# Substitutions in a nanobody against a ClbS/DfsB family protein

The target is a bacterial four-helix bundle protein of the ClbS/DfsB family.

Target sequence: MRTYSDKNELKEEVLKSYKKYIAEFNDIPEKLKDLRIDEVDRTPAENLAYQVGWTTLILKWESDEQSGLEVKTPTETFKWNQLGELYQHFTETYASLTIKELTAQLNDNVDAIGNMIDSMSDEVLFKPHMRNWADSATKNAVWEVYKFIHINTVAPFGTFRTKIRKWKKVALK

Starting nanobody, numbered sequentially along its chain: QLQLVESGGGLVQAGGSMRLSCAASRNVIDYEMGWHRQAPGKQRELVAKINPFSTEYADSVKGRFTISRDNTKNTVYLQMNSLKVEDTAVYYCAARAFFSRDPYWGQGTQVTVSS

Predicted structure:
Amino acid sequence: MRTYSDKNELKEEVLKSYKKYIAEFNDIPEKLKDLRIDEVDRTPAENLAYQVGWTTLILKWESDEQSGLEVKTPTETFKWNQLGELYQHFTETYASLTIKELTAQLNDNVDAIGNMIDSMSDEVLFKPHMRNWADSATKNAVWEVYKFIHINTVAPFGTFRTKIRKWKKVALK
Amino acid sequence: QLQLVESGGGLVQAGGSMRLSCAASRNVIDYEMGWHRQAPGKQRELVAKINPFSTEYADSVKGRFTISRDNTKNTVYLQMNSLKVEDTAVYYCAARAFFSRDPYWGQGTQVTVSS
């Protein structure tokens, strides 16, 4: 997993990777949002729903814990060995939204993650055992908060950008 | 590219134990690592998998096999105890990034359990 020198570098990479990722959706017609092709595992809508789902969850975990609630991850109903069912739930939850509406929601979530990073110290982001939701989530590791931010932003924005570009290359010919 | 090299296979008597190793060519701390096996004439089947969040086993090996990892060595292990003749197969290491569709595969290591 990539490392970061401080919270400013982390925030910069989140925003930079997001800008590249979200721009790929500008030229996708709304009528094609649910078009499946064999070459990739997700449609444009499913690709966006994945990001909206996870960015919503990480924001909720932090907000709930800061308000004094005990947080269950990934959700109260889905366990970490049920991610296929969780991803189907994301797709169903956002099924009625257009690409434009999904993009708007994701813009808001990424802005909120930037604000969350600003509100955290480098210690909170880069030392282990700073959040109960982080410690309870990883059974086979000890992860710092920045790792959860990375795996739900910078990393999938890169990988899913590659996937949507492959989708466009086939579907928009 | 990620490369995976399995080792530790060989011949063992039924009831015996064996440990397989899979060395990754780079850091895989956020990957799902797994072991699959393929007996002659059969389809490849999941044996065990591990990621930062969970560990899973096939029912046929639960209680006998243990998957573990050493992130400092980029290595995943499969400890196989109480081996049975039906455990005879080629064992493959797999590595998949958390959000990727397709895993990287090793070349396999033969495990032969004799009665």

All structures and binding outcomes here are computational predictions, and none comes from an assay.

With I29→L/I50→M/P52→L, the binder was predicted to bind far worse than the starting design, which stayed the baseline. In the binder's CDR2 loop, I50 had rested against target N140, while P52 made backbone hydrogen bonds with target K139 and N140 and leaned on W143. Binder I29, in CDR1, had only grazed target M1 and W143. The variant could not be placed reliably on the target. Leucine may have crowded the backbone pairing, but no single substitution could be blamed.

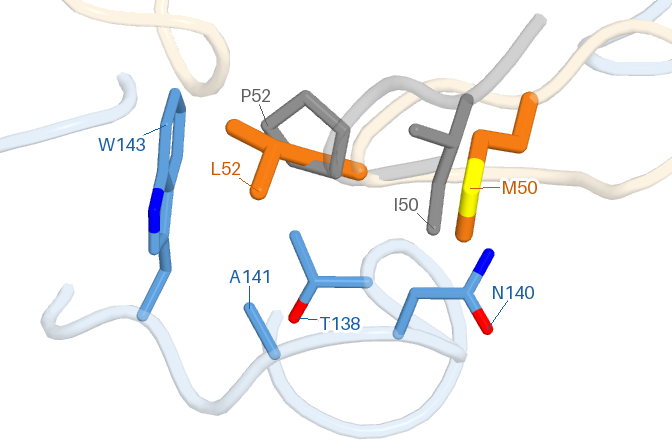
P52→L and I50→M near target T138, N140, A141 and W143, with old side chains in gray, new ones in orange and target residues in blue. Throughout, dashed lines are the polar contacts of just the one model drawn; a bond that most other predictions lack is treated as absent in the text.

Introducing F53→Y lowered the predicted affinity. The binder's F53, also in CDR2, had nestled among target W80, T138, W143 and F148, a largely aromatic pocket. Tyrosine adds only a hydroxyl, but burying that group without a hydrogen-bond partner is costly. That is a plausible explanation, though the variant gave no dependable pose to check it against.

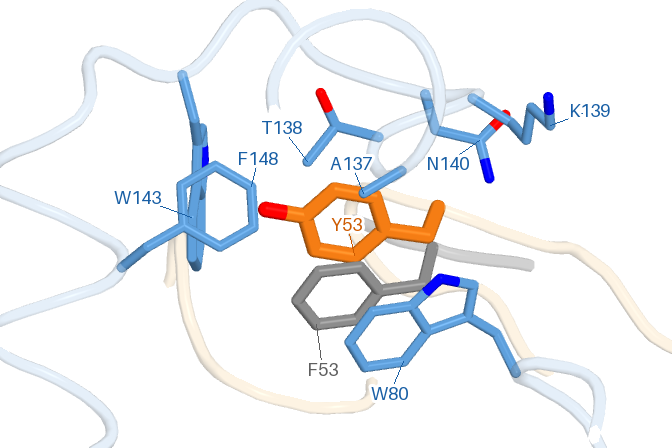
F53→Y, overlaid on the baseline pose, among target W80, T138, W143 and F148.

For the F53→R/F98→L variant, the modelled interface bound far worse. It gave up both the ring in that pocket and the CDR3 ring of F98, which had touched target L83 and I151. Where the new side chains would sit was uncertain. A charged arginine seems a poor match for aromatic walls, although its effect was not separated from the leucine's.

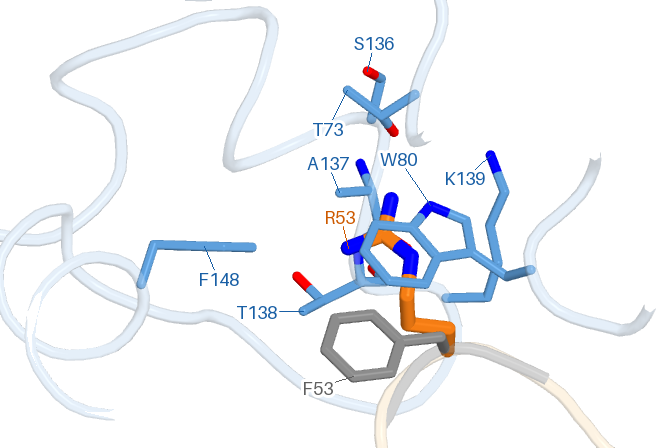
F53→R, overlaid on the baseline pose, near target W80, A137, T138 and F148.

When S100→E was made, predicted binding went up, and this variant became the baseline. The short CDR3 serine had hardly reached target K163, whereas the longer, negatively charged glutamate formed a salt bridge with it. That attraction probably outweighed the contacts that neighbouring binder residue F99 lost with target I151 and P156.

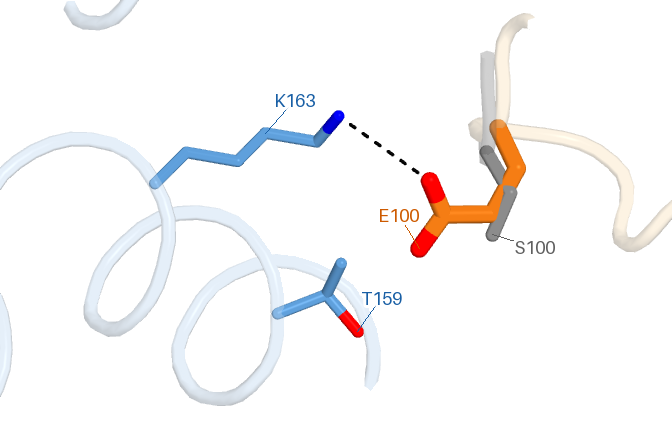
S100→E beside target T159 and K163.

What F99→Y produced was essentially unaltered predicted binding, so it was not carried forward. Phenylalanine had lain against A155, T159 and F160 on a target helix. Tyrosine kept those contacts and added target Y50 and P156. The site appeared to accept either ring, and touching more residues brought no clear benefit.

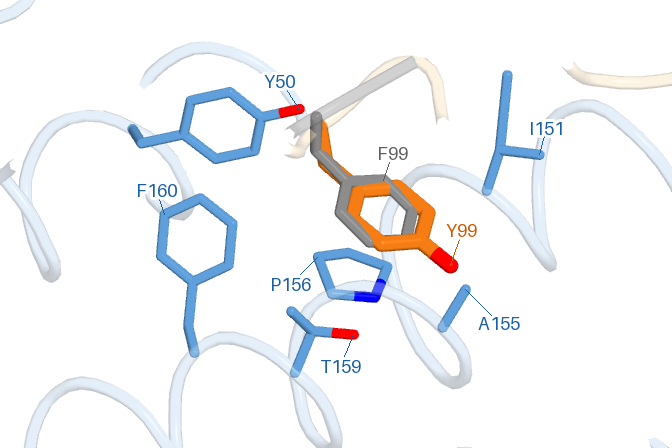
F99→Y against target Y50, A155, P156, T159 and F160.

With D30→N/N51→G/P52→D, the binder was expected to bind far worse. Binder D30 had touched target M1 and W143, while N51 and P52 made hydrogen bonds involving the backbone at the target's K139–N140 loop. No trustworthy pose emerged. Adding a flexible glycine while removing a rigid proline may have loosened CDR2, though the shifted negative charge could also have mattered.

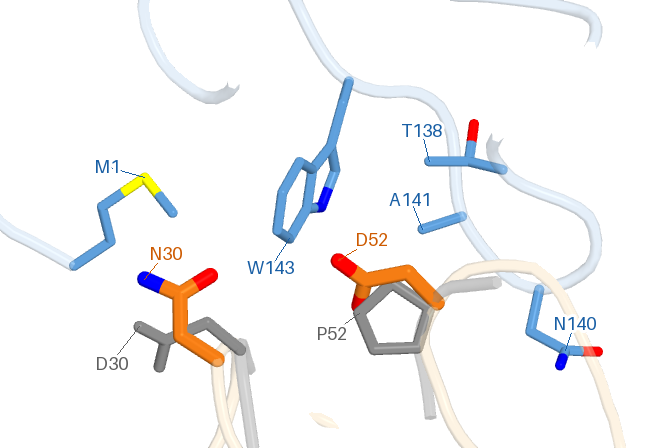
P52→D and D30→N, overlaid on the baseline pose, near target M1, T138, N140 and W143.

Introducing N51→H alone sharply lowered the predicted affinity and left the binder without a convincing placement. The asparagine's contact had been a backbone hydrogen bond to target N140, which does not readily explain such sensitivity to the side chain. Perhaps asparagine supported the shape of CDR2 in a way the bulkier histidine could not.

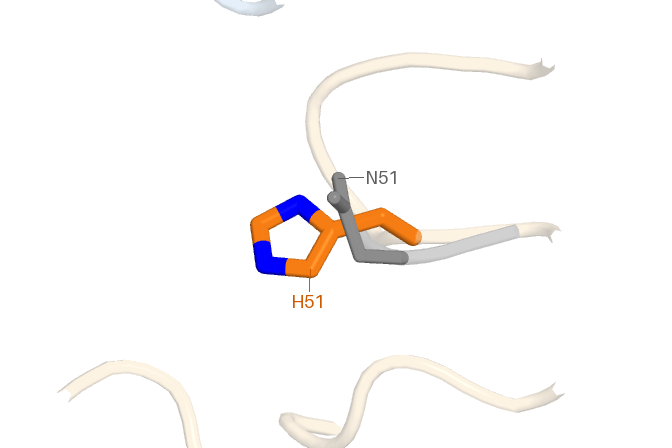
N51→H in the binder, with no target residue close enough to be drawn.

For the I29→V/F99→Y/R101→H variant, the modelled interface bound better, and all three substitutions joined the baseline. V29 brushed target M1 and W143, as isoleucine had, and also K147. Y99 traded target F160 for P156 while keeping A155 and T159, and H101 lay against target D41, like the arginine before it.

These small shifts do not explain the gain, especially as binder E100 lost its salt bridge to target K163. Since F99→Y had been neutral alone, the benefit presumably came from the other substitutions or from the combination.

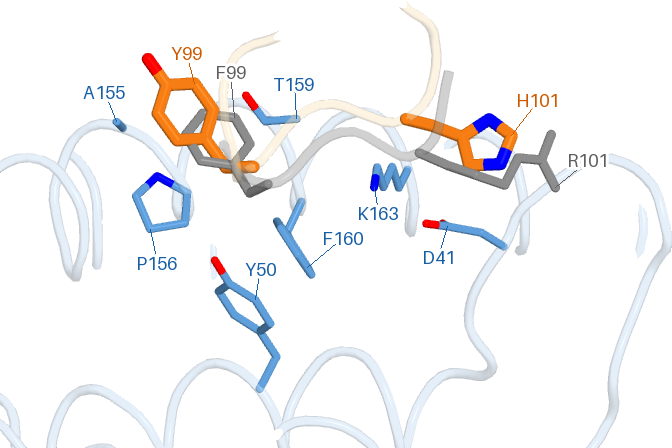
F99→Y and R101→H near target D41, A155, P156, T159, F160 and K163.

When N27→L/I50→K/F53→Y was made, predicted binding fell steeply, and the pose became uncertain. Binder N27 had hydrogen-bonded to the backbone of target M1, which a leucine side chain cannot do. Lysine put a charge where I50 had met target N140, and tyrosine replaced the phenylalanine in the aromatic pocket. F53→Y had already hurt alone, so it probably contributed.

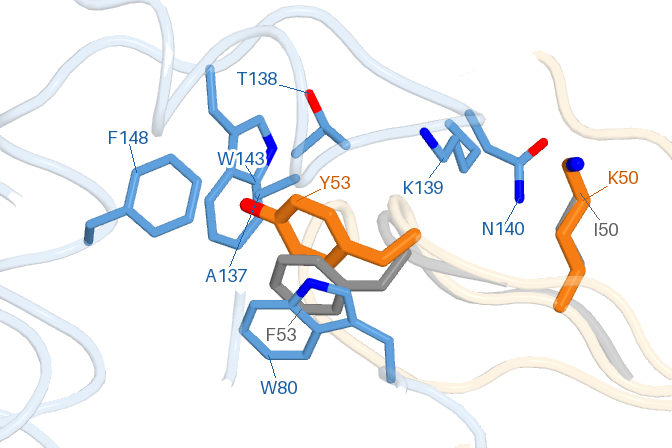
F53→Y and I50→K, overlaid on the baseline pose, near target W80, N140, W143 and F148.

What D30→M/P52→L produced was much weaker predicted binding, with no reliable arrangement of the complex. Both original residues had touched target W143, with D30 also meeting M1 and P52 pairing with the target backbone. A second large loss involving P52→L suggested limited room at that position, although leucine was never tested there alone.

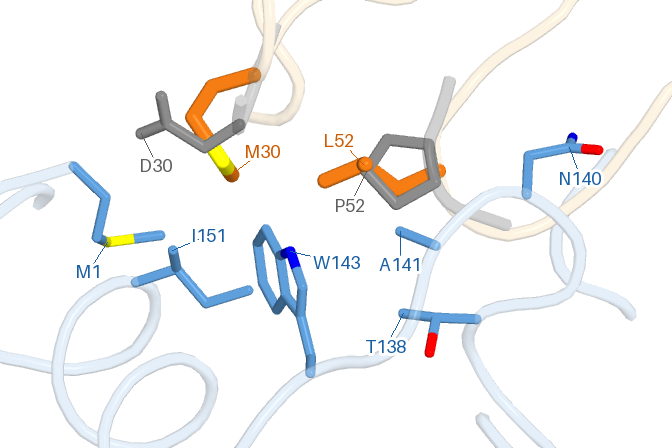
P52→L and D30→M near target M1, T138, N140 and W143.

With N27→D/I50→L/Y99→F, the binder was predicted to bind worse. D27 kept the hydrogen bond to the backbone of target M1, and L50 still met target N140. F99 exchanged target P156 for Y50 and F160, and the salt bridge between binder E100 and target K163 returned. The contacts offered no clear cause for the loss, and recovering the bridge was not enough to prevent it.

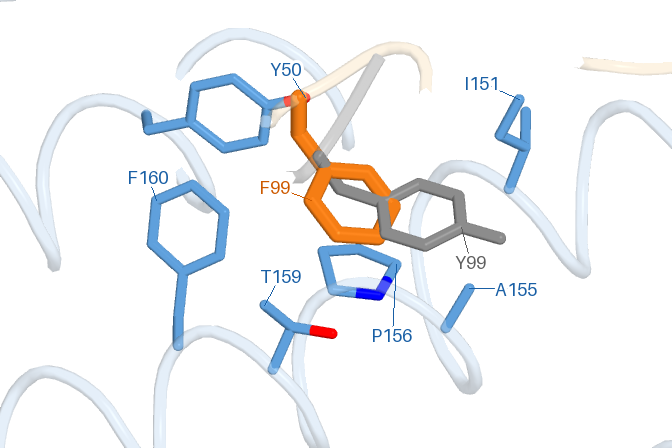
Y99→F against target Y50, A155, P156, T159 and F160.

Introducing F98→Y lowered the computed affinity. Tyrosine kept the phenylalanine's contact with target L83, added packing and a hydrogen bond at I151, and made a backbone hydrogen bond to target Y87. Its neighbours changed too: binder Y99 left target A155 and P156 for F160 and R42, and binder E100 came close to the similarly charged target D41. That rearrangement and repulsion may have cost more than the new bonds returned.

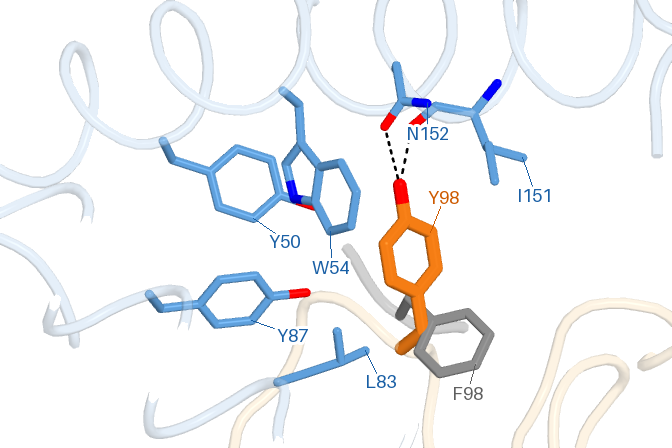
F98→Y among target Y50, L83, Y87 and I151.

For the S54→G variant, the modelled interface bound far worse. Glycine preserved the serine's backbone hydrogen bond to target N140, but binder T55 lost its own bond to that residue, and binder N27 lost its bond to target M1. A new hydrogen bond from binder D30 to target W143 did not compensate. Glycine's extra freedom may have unsettled CDR2 and shifted the binder's seating.

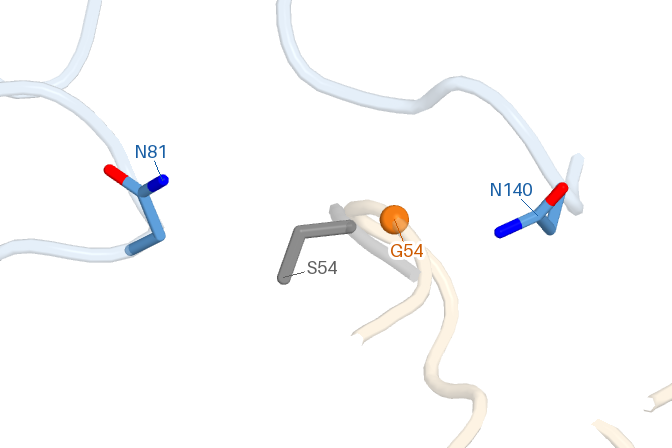
S54→G near target N81 and N140.

When P52→S/F98→L was made, predicted binding went up, and the pair entered the baseline. S52 retained proline's backbone bonds to target K139 and N140 and its contact with W143, while adding a hydrogen bond to W143. L98 settled against target I151, where phenylalanine had touched L83. Elsewhere, binder V29 took over from D30 in packing against target W143, and binder E100 met target T159. A small polar residue plausibly suited position 52, but neither substitution was tested alone.

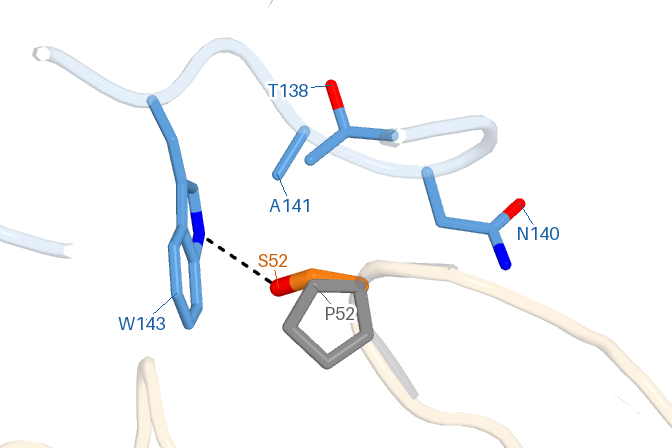
P52→S beside target T138, N140, A141 and W143.

What D30→L/F53→Y produced was far weaker predicted binding and no credible pose. Binder D30 had rested on target M1, and F53 had filled the pocket formed by target W80, A137, T138, W143 and F148. Every variant containing F53→Y lost ground, consistent with a pocket that disfavors the hydroxyl. Replacing the aspartate may have deepened the loss.

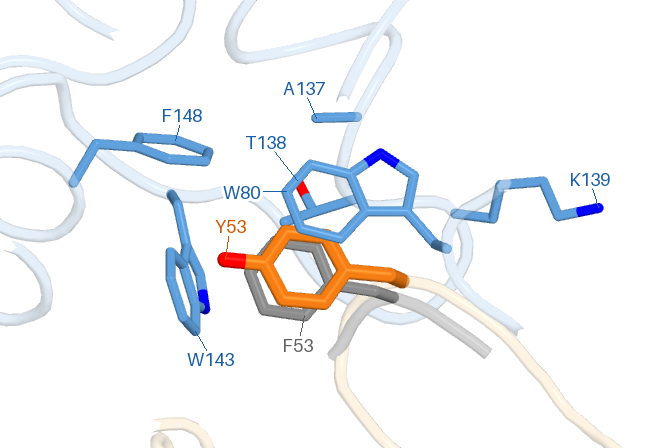
F53→Y among target W80, A137, T138, W143 and F148.

The best design overall carried I29→V/P52→S/F98→L/F99→Y/S100→E/R101→H. It was predicted to bind far better than the starting nanobody, and its interface was modelled with confidence.

Its sequence: QLQLVESGGGLVQAGGSMRLSCAASRNVVDYEMGWHRQAPGKQRELVAKINSFSTEYADSVKGRFTISRDNTKNTVYLQMNSLKVEDTAVYYCAARALYEHDPYWGQGTQVTVSS

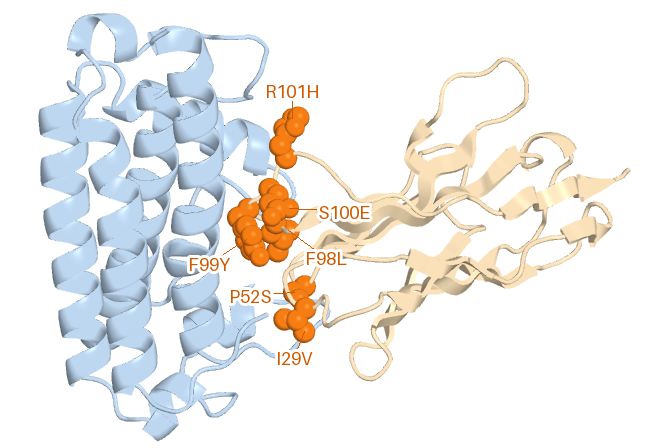
The whole complex, with the target in pale blue, the binder in pale orange and the side chains that differ from the start as orange spheres.

Against this target, the predictions favor a CDR2 that hydrogen-bonds along the target's K139–N140 loop and places phenylalanine at binder position 53, among target W80, W143 and F148. Around that ring, they favor keeping binder I50, N51, S54 and T55, with a compact residue at 52, where serine can also bond to target W143. In CDR1, the best design kept N27 and D30 beside target M1 and set V29 against target W143 and K147, though these positions were only varied in combinations.

CDR3 appeared more adaptable. The favored arrangement had a nonpolar leucine at 98 against target I151, an aromatic ring at 99 over target A155 and P156, glutamate at 100 by target T159, and histidine at 101 against target D41. The glutamate helped on its own, although its salt bridge was absent from the best design. The predictions argue against tyrosine at binder position 53 or 98, histidine at 51 and glycine at 54. Less directly, because these came with other substitutions, they also disfavor arginine at 53 and leucine or aspartate at 52.